# Fitting a nanobody to a phage connector protein

Our target is a phage gp6-like head-tail connector protein from Dysosmobacter, possibly a single domain of it. Every structure and change in binding described here comes from a computer model, and none has been measured.

Target sequence: MALTDERRESLLAYCNLTELADDPEVKLLIPIFYAGTVGYMEGAGVTRSESDANRAALYDLCVNAMVLDAWDNRDTKEPVSQAAENPAFRRSLNQLKRTEPAVSDSDT

Starting nanobody: QVQLQESGGGLVQAGGSLRLSCAASGTISSFEFLGWYRQAPGKERELVAGIDSDGETSYADSVKSRFTISRDNAKNTVYLQMNSLKPEDTAVYYCAALELTPGARFYWGQGTQVTVSS

Co-folded model of the target and the binder:
């Protein structure tokens, strides 16, 4: 799932990075963290709904939390705890996994 | 476990050039980000130059056109070519690599001193 300009703006606002939108580190790392978190959600079997606004909002909240965690810990010299192990995050992710709509193999 | 080792630092006169190298114990093509940061005494560490897995680069404004980041995947090495050096470039330079996990993991070298005398 590509990072649109609108999604990037909302993500930067969540991370409190709006005033740094043109900063070279923000421009390079935030899209990388976003792609990584979308990949994590995909590996967990979770997709973003285009028709269920509540599900889409919960998905975006999980992605936002993971990107912020990666950003906040980007310059530590030691391994950092991951947002994926946070109990509140795990509950939200598990709800998404349990409620994932069935995927049709063919649409006509 | 990834280890990064910088080399090529030293003392150089203003206007001179240095080439920093960072050798990785892992395959650098598997990292989503490779970069050079620097930290002068009393200042926060800042990104100097970065390169992603697609080859997209980003530079601090203060080093644009003077510094060039590159990588050689066959040698597992990332480079920083530093030209037209200024006393303000004096700092410890750190190599960094990013491995994507749910919380991202950065690996850092021990740093190499660059000192630019006037």

Residues are numbered sequentially along each chain, without an antibody numbering scheme.

The nanobody lies across a largely hydrophobic, helical surface. Its CDR1 residue Phe33 rests on target Leu28 and Leu29, CDR2 also meets Leu28, and framework Tyr37 hydrogen-bonds to target Glu25. In CDR3, Phe106 nestles against target Leu29, Phe33 and Arg74. Each mutant is compared with the reference, the best design so far.

## CDR3 and the neighbouring loops

What happens with P102L/F106E, both in CDR3?

Prediction: Computed binding goes down. Pro102 lay against target Tyr40, and Phe106 against target Leu29, Phe33 and Arg74. The model cannot place this mutant reliably. Putting a charge in a greasy site may be costly, though the substitutions are not separated.

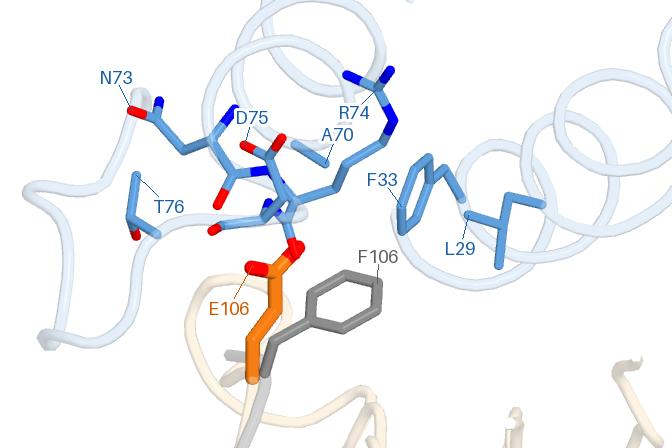
F106E overlaid on the reference pose near target Leu29, Phe33 and Arg74, with the old side chain gray, the new one orange and target residues blue. These views use one predicted model apiece and draw its polar contacts as dashes; a bond that most other predictions lack is treated as absent in the text.

And F106W alone?

Prediction: The substitution is neutral. Tryptophan meets the same target residues as phenylalanine, suggesting room for either aromatic side chain.

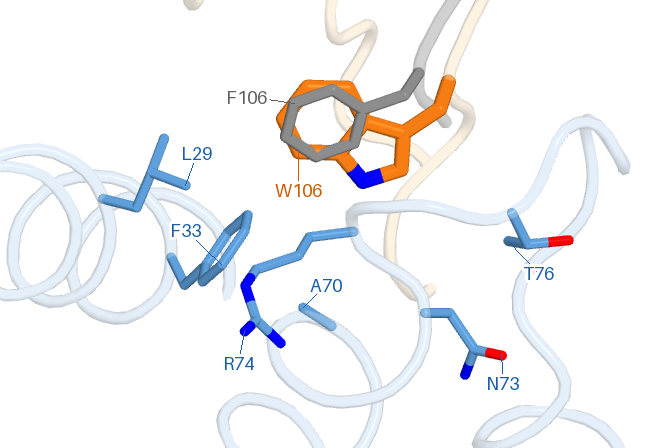
F106W beside target Leu29, Phe33 and Arg74.

How does Y59F/G103K/F106G fare?

Prediction: The mutant is less likely to bind, by the model, and its position is uncertain. Tyr59 in CDR2 and Gly103 in CDR3 only grazed the target, so losing the Phe106 ring is the likeliest cause, although unproven.

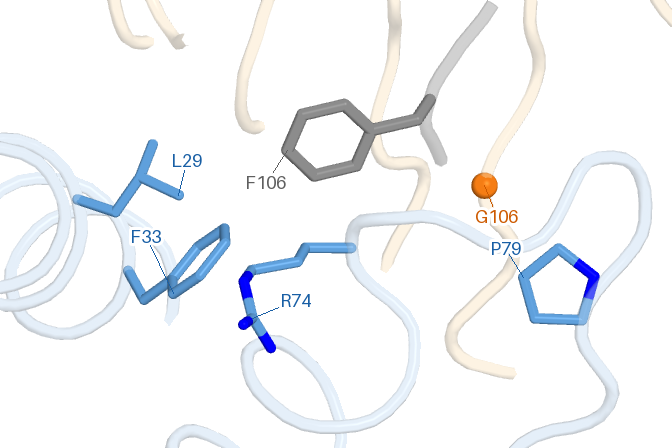
F106G with target Leu29, Phe33 and Arg74.

What about E32I/S58Y, in CDR1 and CDR2?

Prediction: The pair weakens computed binding and leaves no dependable pose. Glu32 only brushed target Ile32, while Ser58 sat against target Pro24 and Leu28 and hydrogen-bonded to the Pro24 backbone. Tyrosine may be too bulky there.

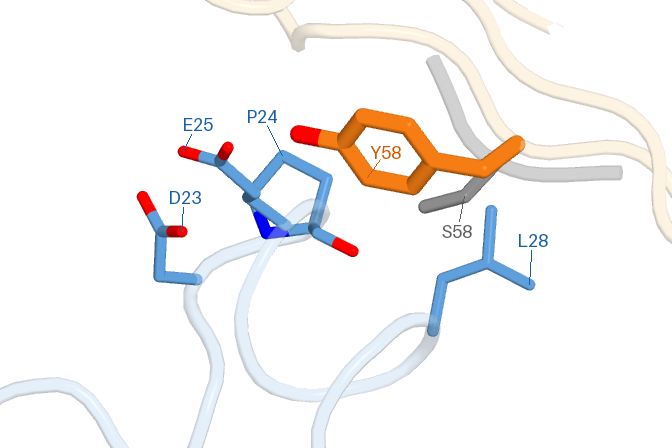
S58Y overlaid on the reference pose near target Pro24 and Leu28.

Does I51Y/P102V, in CDR2 and CDR3, make a difference?

Prediction: Computed binding holds about level. Position 51 still just skims target Leu28, and valine takes over proline's contact with target Tyr40. Binder Asp52 also reaches target Ile32, without evident benefit.

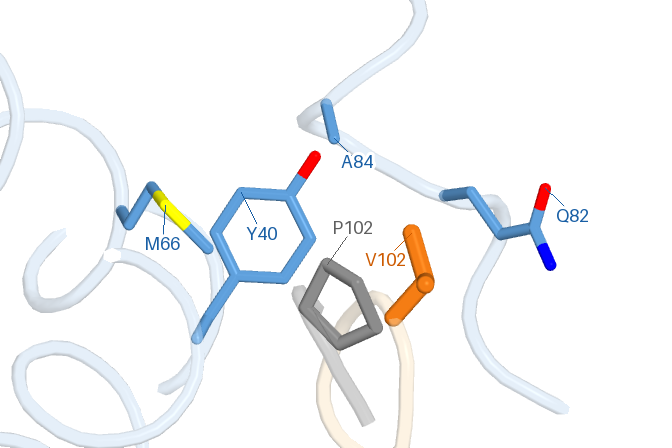
P102V near target Tyr40 and Met66.

What follows from E32V/F33L in CDR1, together with G50Q in CDR2?

Prediction: The modelled interface deteriorates, and no trustworthy placement emerges. Leucine offers less surface than the binder's Phe33 for covering target Leu28 and Leu29. Glutamine adds bulk where Gly50 lightly touched target Leu28. Either could matter, as could the valine.

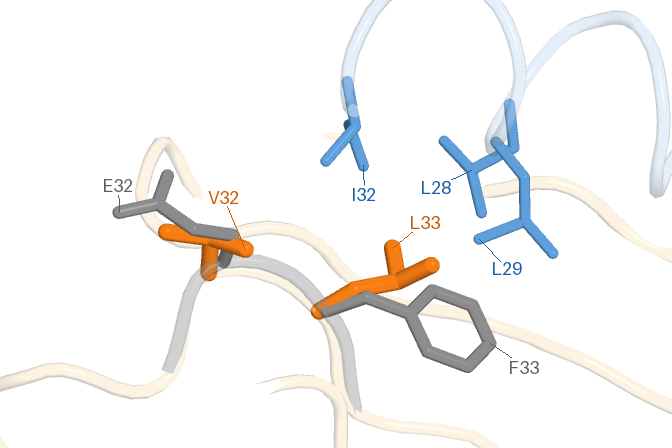
F33L and E32V overlaid on the reference pose near target Leu28, Leu29 and Ile32.

How about P102R/G103S in CDR3?

Prediction: The pair is neutral. Proline's contact with target Tyr40 disappears, as does glycine's faint touch on target Asp69 and Ala70, and neither replacement holds a contact. Binder Phe33 gains target Ile32. This stretch of CDR3 seems to contribute little.

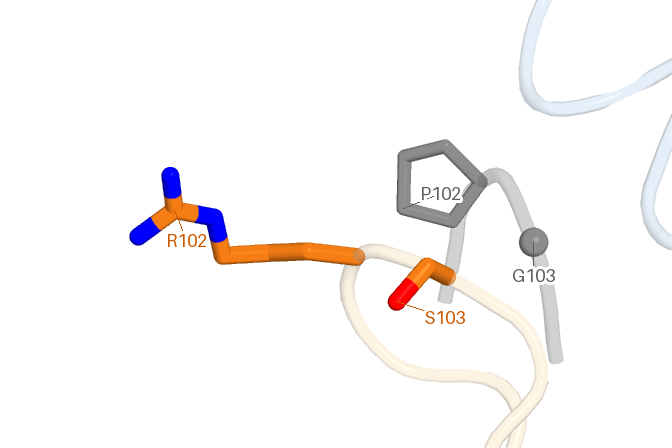
P102R and G103S, with the old binder laid onto the new pose and no target residue near enough to draw.

Further along CDR3, what does R105N/F106P do?

Prediction: Computed binding drops, and the model settles on no convincing pose. Arg105 had rested on target Pro79. Proline removes the aromatic ring at 106 and constrains the backbone, a plausible explanation that this pair cannot establish.

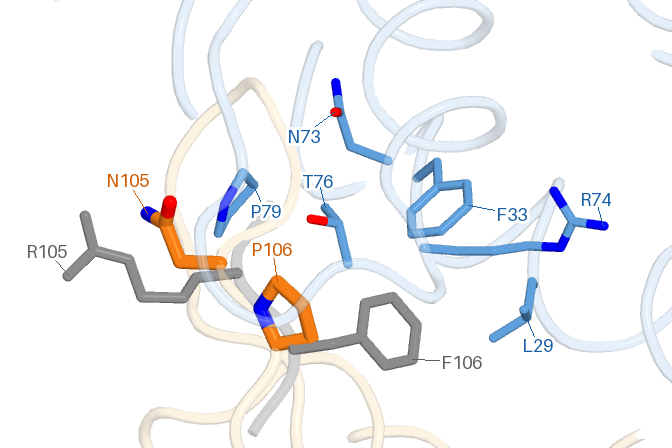
F106P and R105N near target Leu29, Phe33, Arg74 and Pro79.

## CDR2 and the flanks of the interface

What does the single substitution G50T do in CDR2?

Prediction: It is deleterious, with no reliable pose. Gly50 scarcely touched target Leu28, but glycine may be valuable for the space it leaves, which branched threonine would crowd.

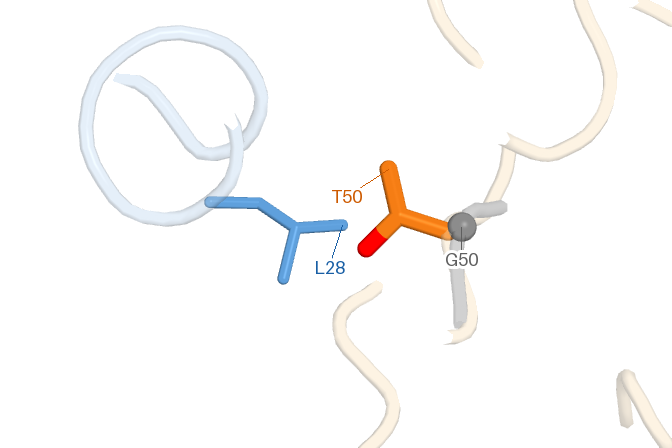
G50T overlaid on the reference pose beside target Leu28.

What if all three CDRs change, with E32L/S58W/A104E?

Prediction: The mutant is less likely to bind, by the model, which cannot position it confidently. Tryptophan brings bulk to Ser58's site by target Pro24. Glutamate brings charge to where Ala104 met the nonpolar target residues Phe33 and Ala70. Both are suspects, and the leucine is not cleared.

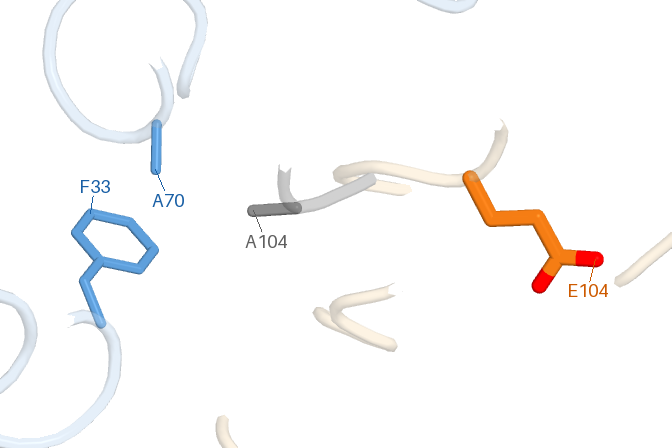
A104E overlaid on the reference pose near target Phe33 and Ala70.

What does P102R do by itself?

Prediction: Computed binding is essentially unchanged. Arginine again finds no lasting partner, so the contact with target Tyr40 appears dispensable.

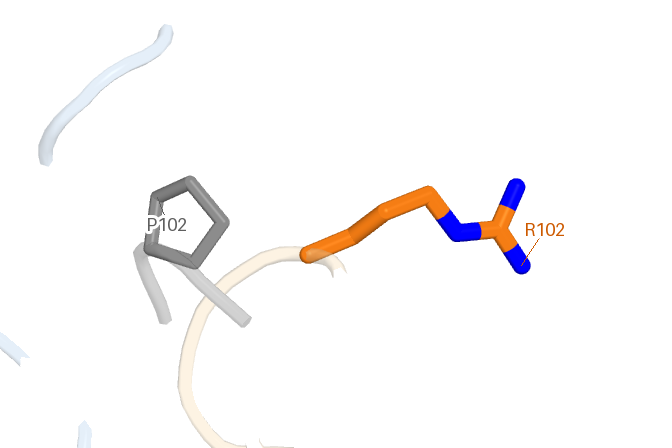
P102R, with the old binder laid onto the new pose and no target residue within drawing range.

Back in CDR2, how does D52T fare?

Prediction: Computed binding goes up, and this mutant becomes the reference. Aspartate lay against target Leu28, whereas threonine meets both Leu28 and Ile32. An uncharged side chain with a methyl group probably suits these hydrophobic neighbours better. Binder Glu56 also gains Leu28, although Ser58 loses its hydrogen bond and Ala104 loses target Ala70.

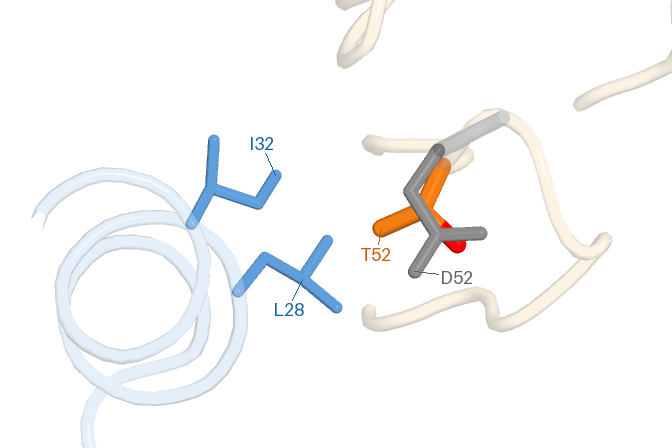
D52T beside target Leu28 and Ile32.

With Thr52 in place, what does S58D/A104P do?

Prediction: The modelled interface improves, and both substitutions are carried forward. Asp58 keeps serine's contacts with target Pro24 and Leu28 and adds a salt bridge to target Lys27. Pro104 keeps target Phe33 and regains Ala70, perhaps while stiffening CDR3. Binder Arg105 also forms a salt bridge with target Glu78 and a hydrogen bond to the target's Lys77 backbone. The credit cannot be divided between the substitutions.

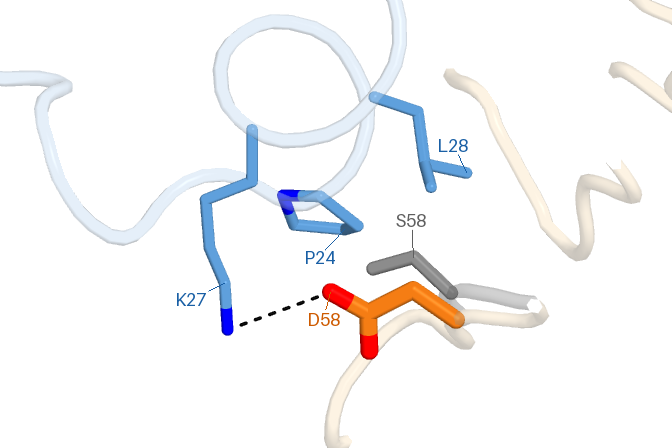
S58D with target Pro24, Lys27 and Leu28.

What about adding just a methyl group, with G50A?

Prediction: Computed binding falls sharply. Alanine, like glycine, hardly touches target Leu28, yet Thr52 loses target Ile32 and Arg105 loses its backbone hydrogen bond. These changes hardly explain so large a drop. Together with G50T, it suggests that position 50 needs glycine's small size or backbone freedom.

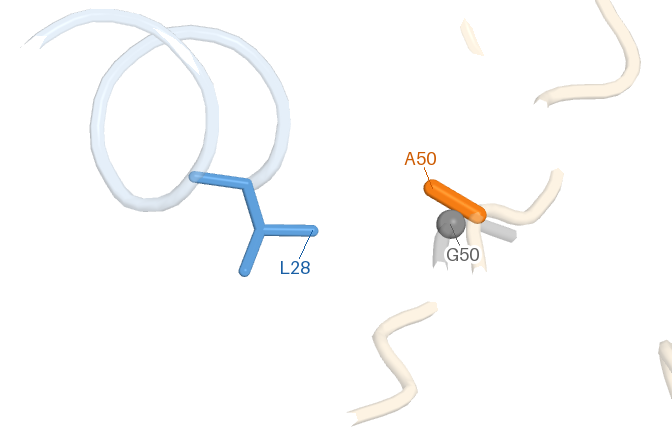
G50A beside target Leu28.

## CDR3 along the helix and adjoining loop

How does L100Y/P102G/F106W fare?

Prediction: The combination strengthens computed binding and becomes the reference. Leu100 lay on target Ile32, while Tyr100 covers target Phe33 and Gly36, where the absent side chain may leave room for a ring. Gly102 brushes target Tyr40, with which proline no longer held contact. Trp106 keeps phenylalanine's partners and adds a hydrogen bond to the target's Arg74 backbone.

The gain comes despite Thr52 losing target Ile32 and Arg105 losing its hydrogen bond and salt bridge. F106W alone was neutral in the starting design, so we cannot simply credit tryptophan.

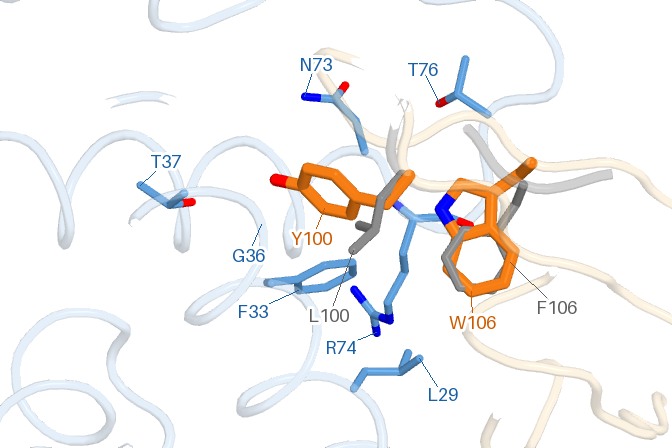
F106W and L100Y with target Leu29, Phe33, Gly36 and Arg74.

What happens with T52D/T101P/W106F, which restores two starting residues?

Prediction: Computed binding goes down, so the reference stands. Thr52 sat firmly on target Leu28, but Asp52 only grazes it and Ile32. Phe106 keeps the packing but cannot donate tryptophan's hydrogen bond. Position 101 holds no contact before or after, and Tyr100 gains target Ile32. Both reversions plausibly contribute, though proline could also alter the loop.

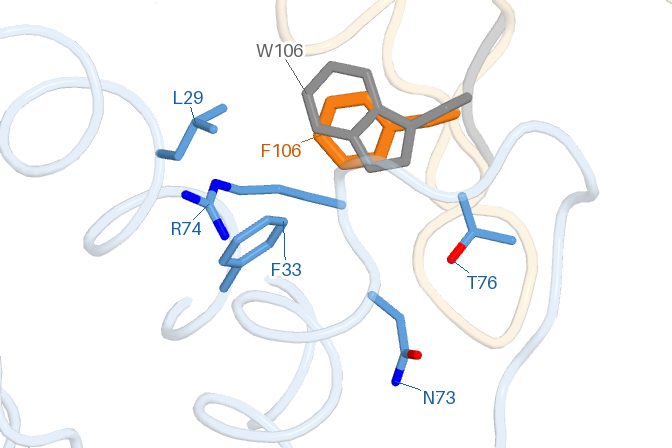
W106F near target Leu29, Phe33 and Arg74.

## What the target asks of a binder

The best design carries D52T/S58D/L100Y/P102G/A104P/F106W. It is far more likely to bind than the start, by the model, although confidence in its interface is only moderate.

Final nanobody: QVQLQESGGGLVQAGGSLRLSCAASGTISSFEFLGWYRQAPGKERELVAGITSDGETDYADSVKSRFTISRDNAKNTVYLQMNSLKPEDTAVYYCAALEYTGGPRWYWGQGTQVTVSS

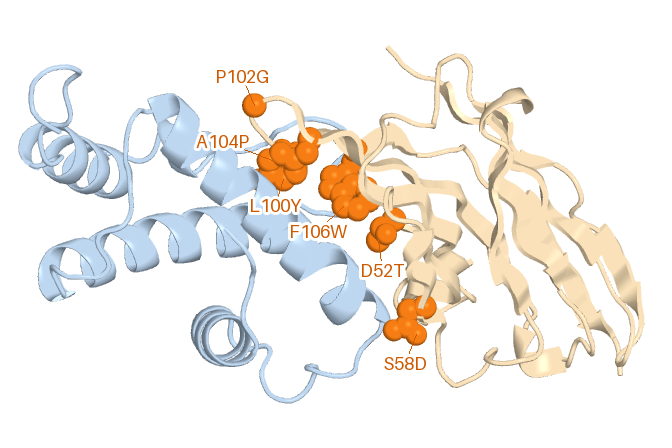
The final complex, with the target pale blue, the binder pale orange and side chains that differ from the start as orange spheres.

The predictions favor hydrophobic cover for target Leu28, Leu29, Ile32 and Phe33. On the binder, that means an aromatic residue at 106, keeping Phe33 and Leu98, and threonine over aspartate at 52. Tyr100 and compact, nonpolar Pro104 fit too, though each arrived with other substitutions.

Around this core, the best model pairs binder Asp58 with target Lys27, Tyr37 with target Glu25, and framework Arg45 with target Asp75. The framework contacts were never tested by substitution. Position 102 appears tolerant.

Above all, the predictions favor keeping glycine at 50. More tentatively, since these changes came in combinations, they argue against large aromatics at 58, a negative charge at 104 and loss of the aromatic ring at 106.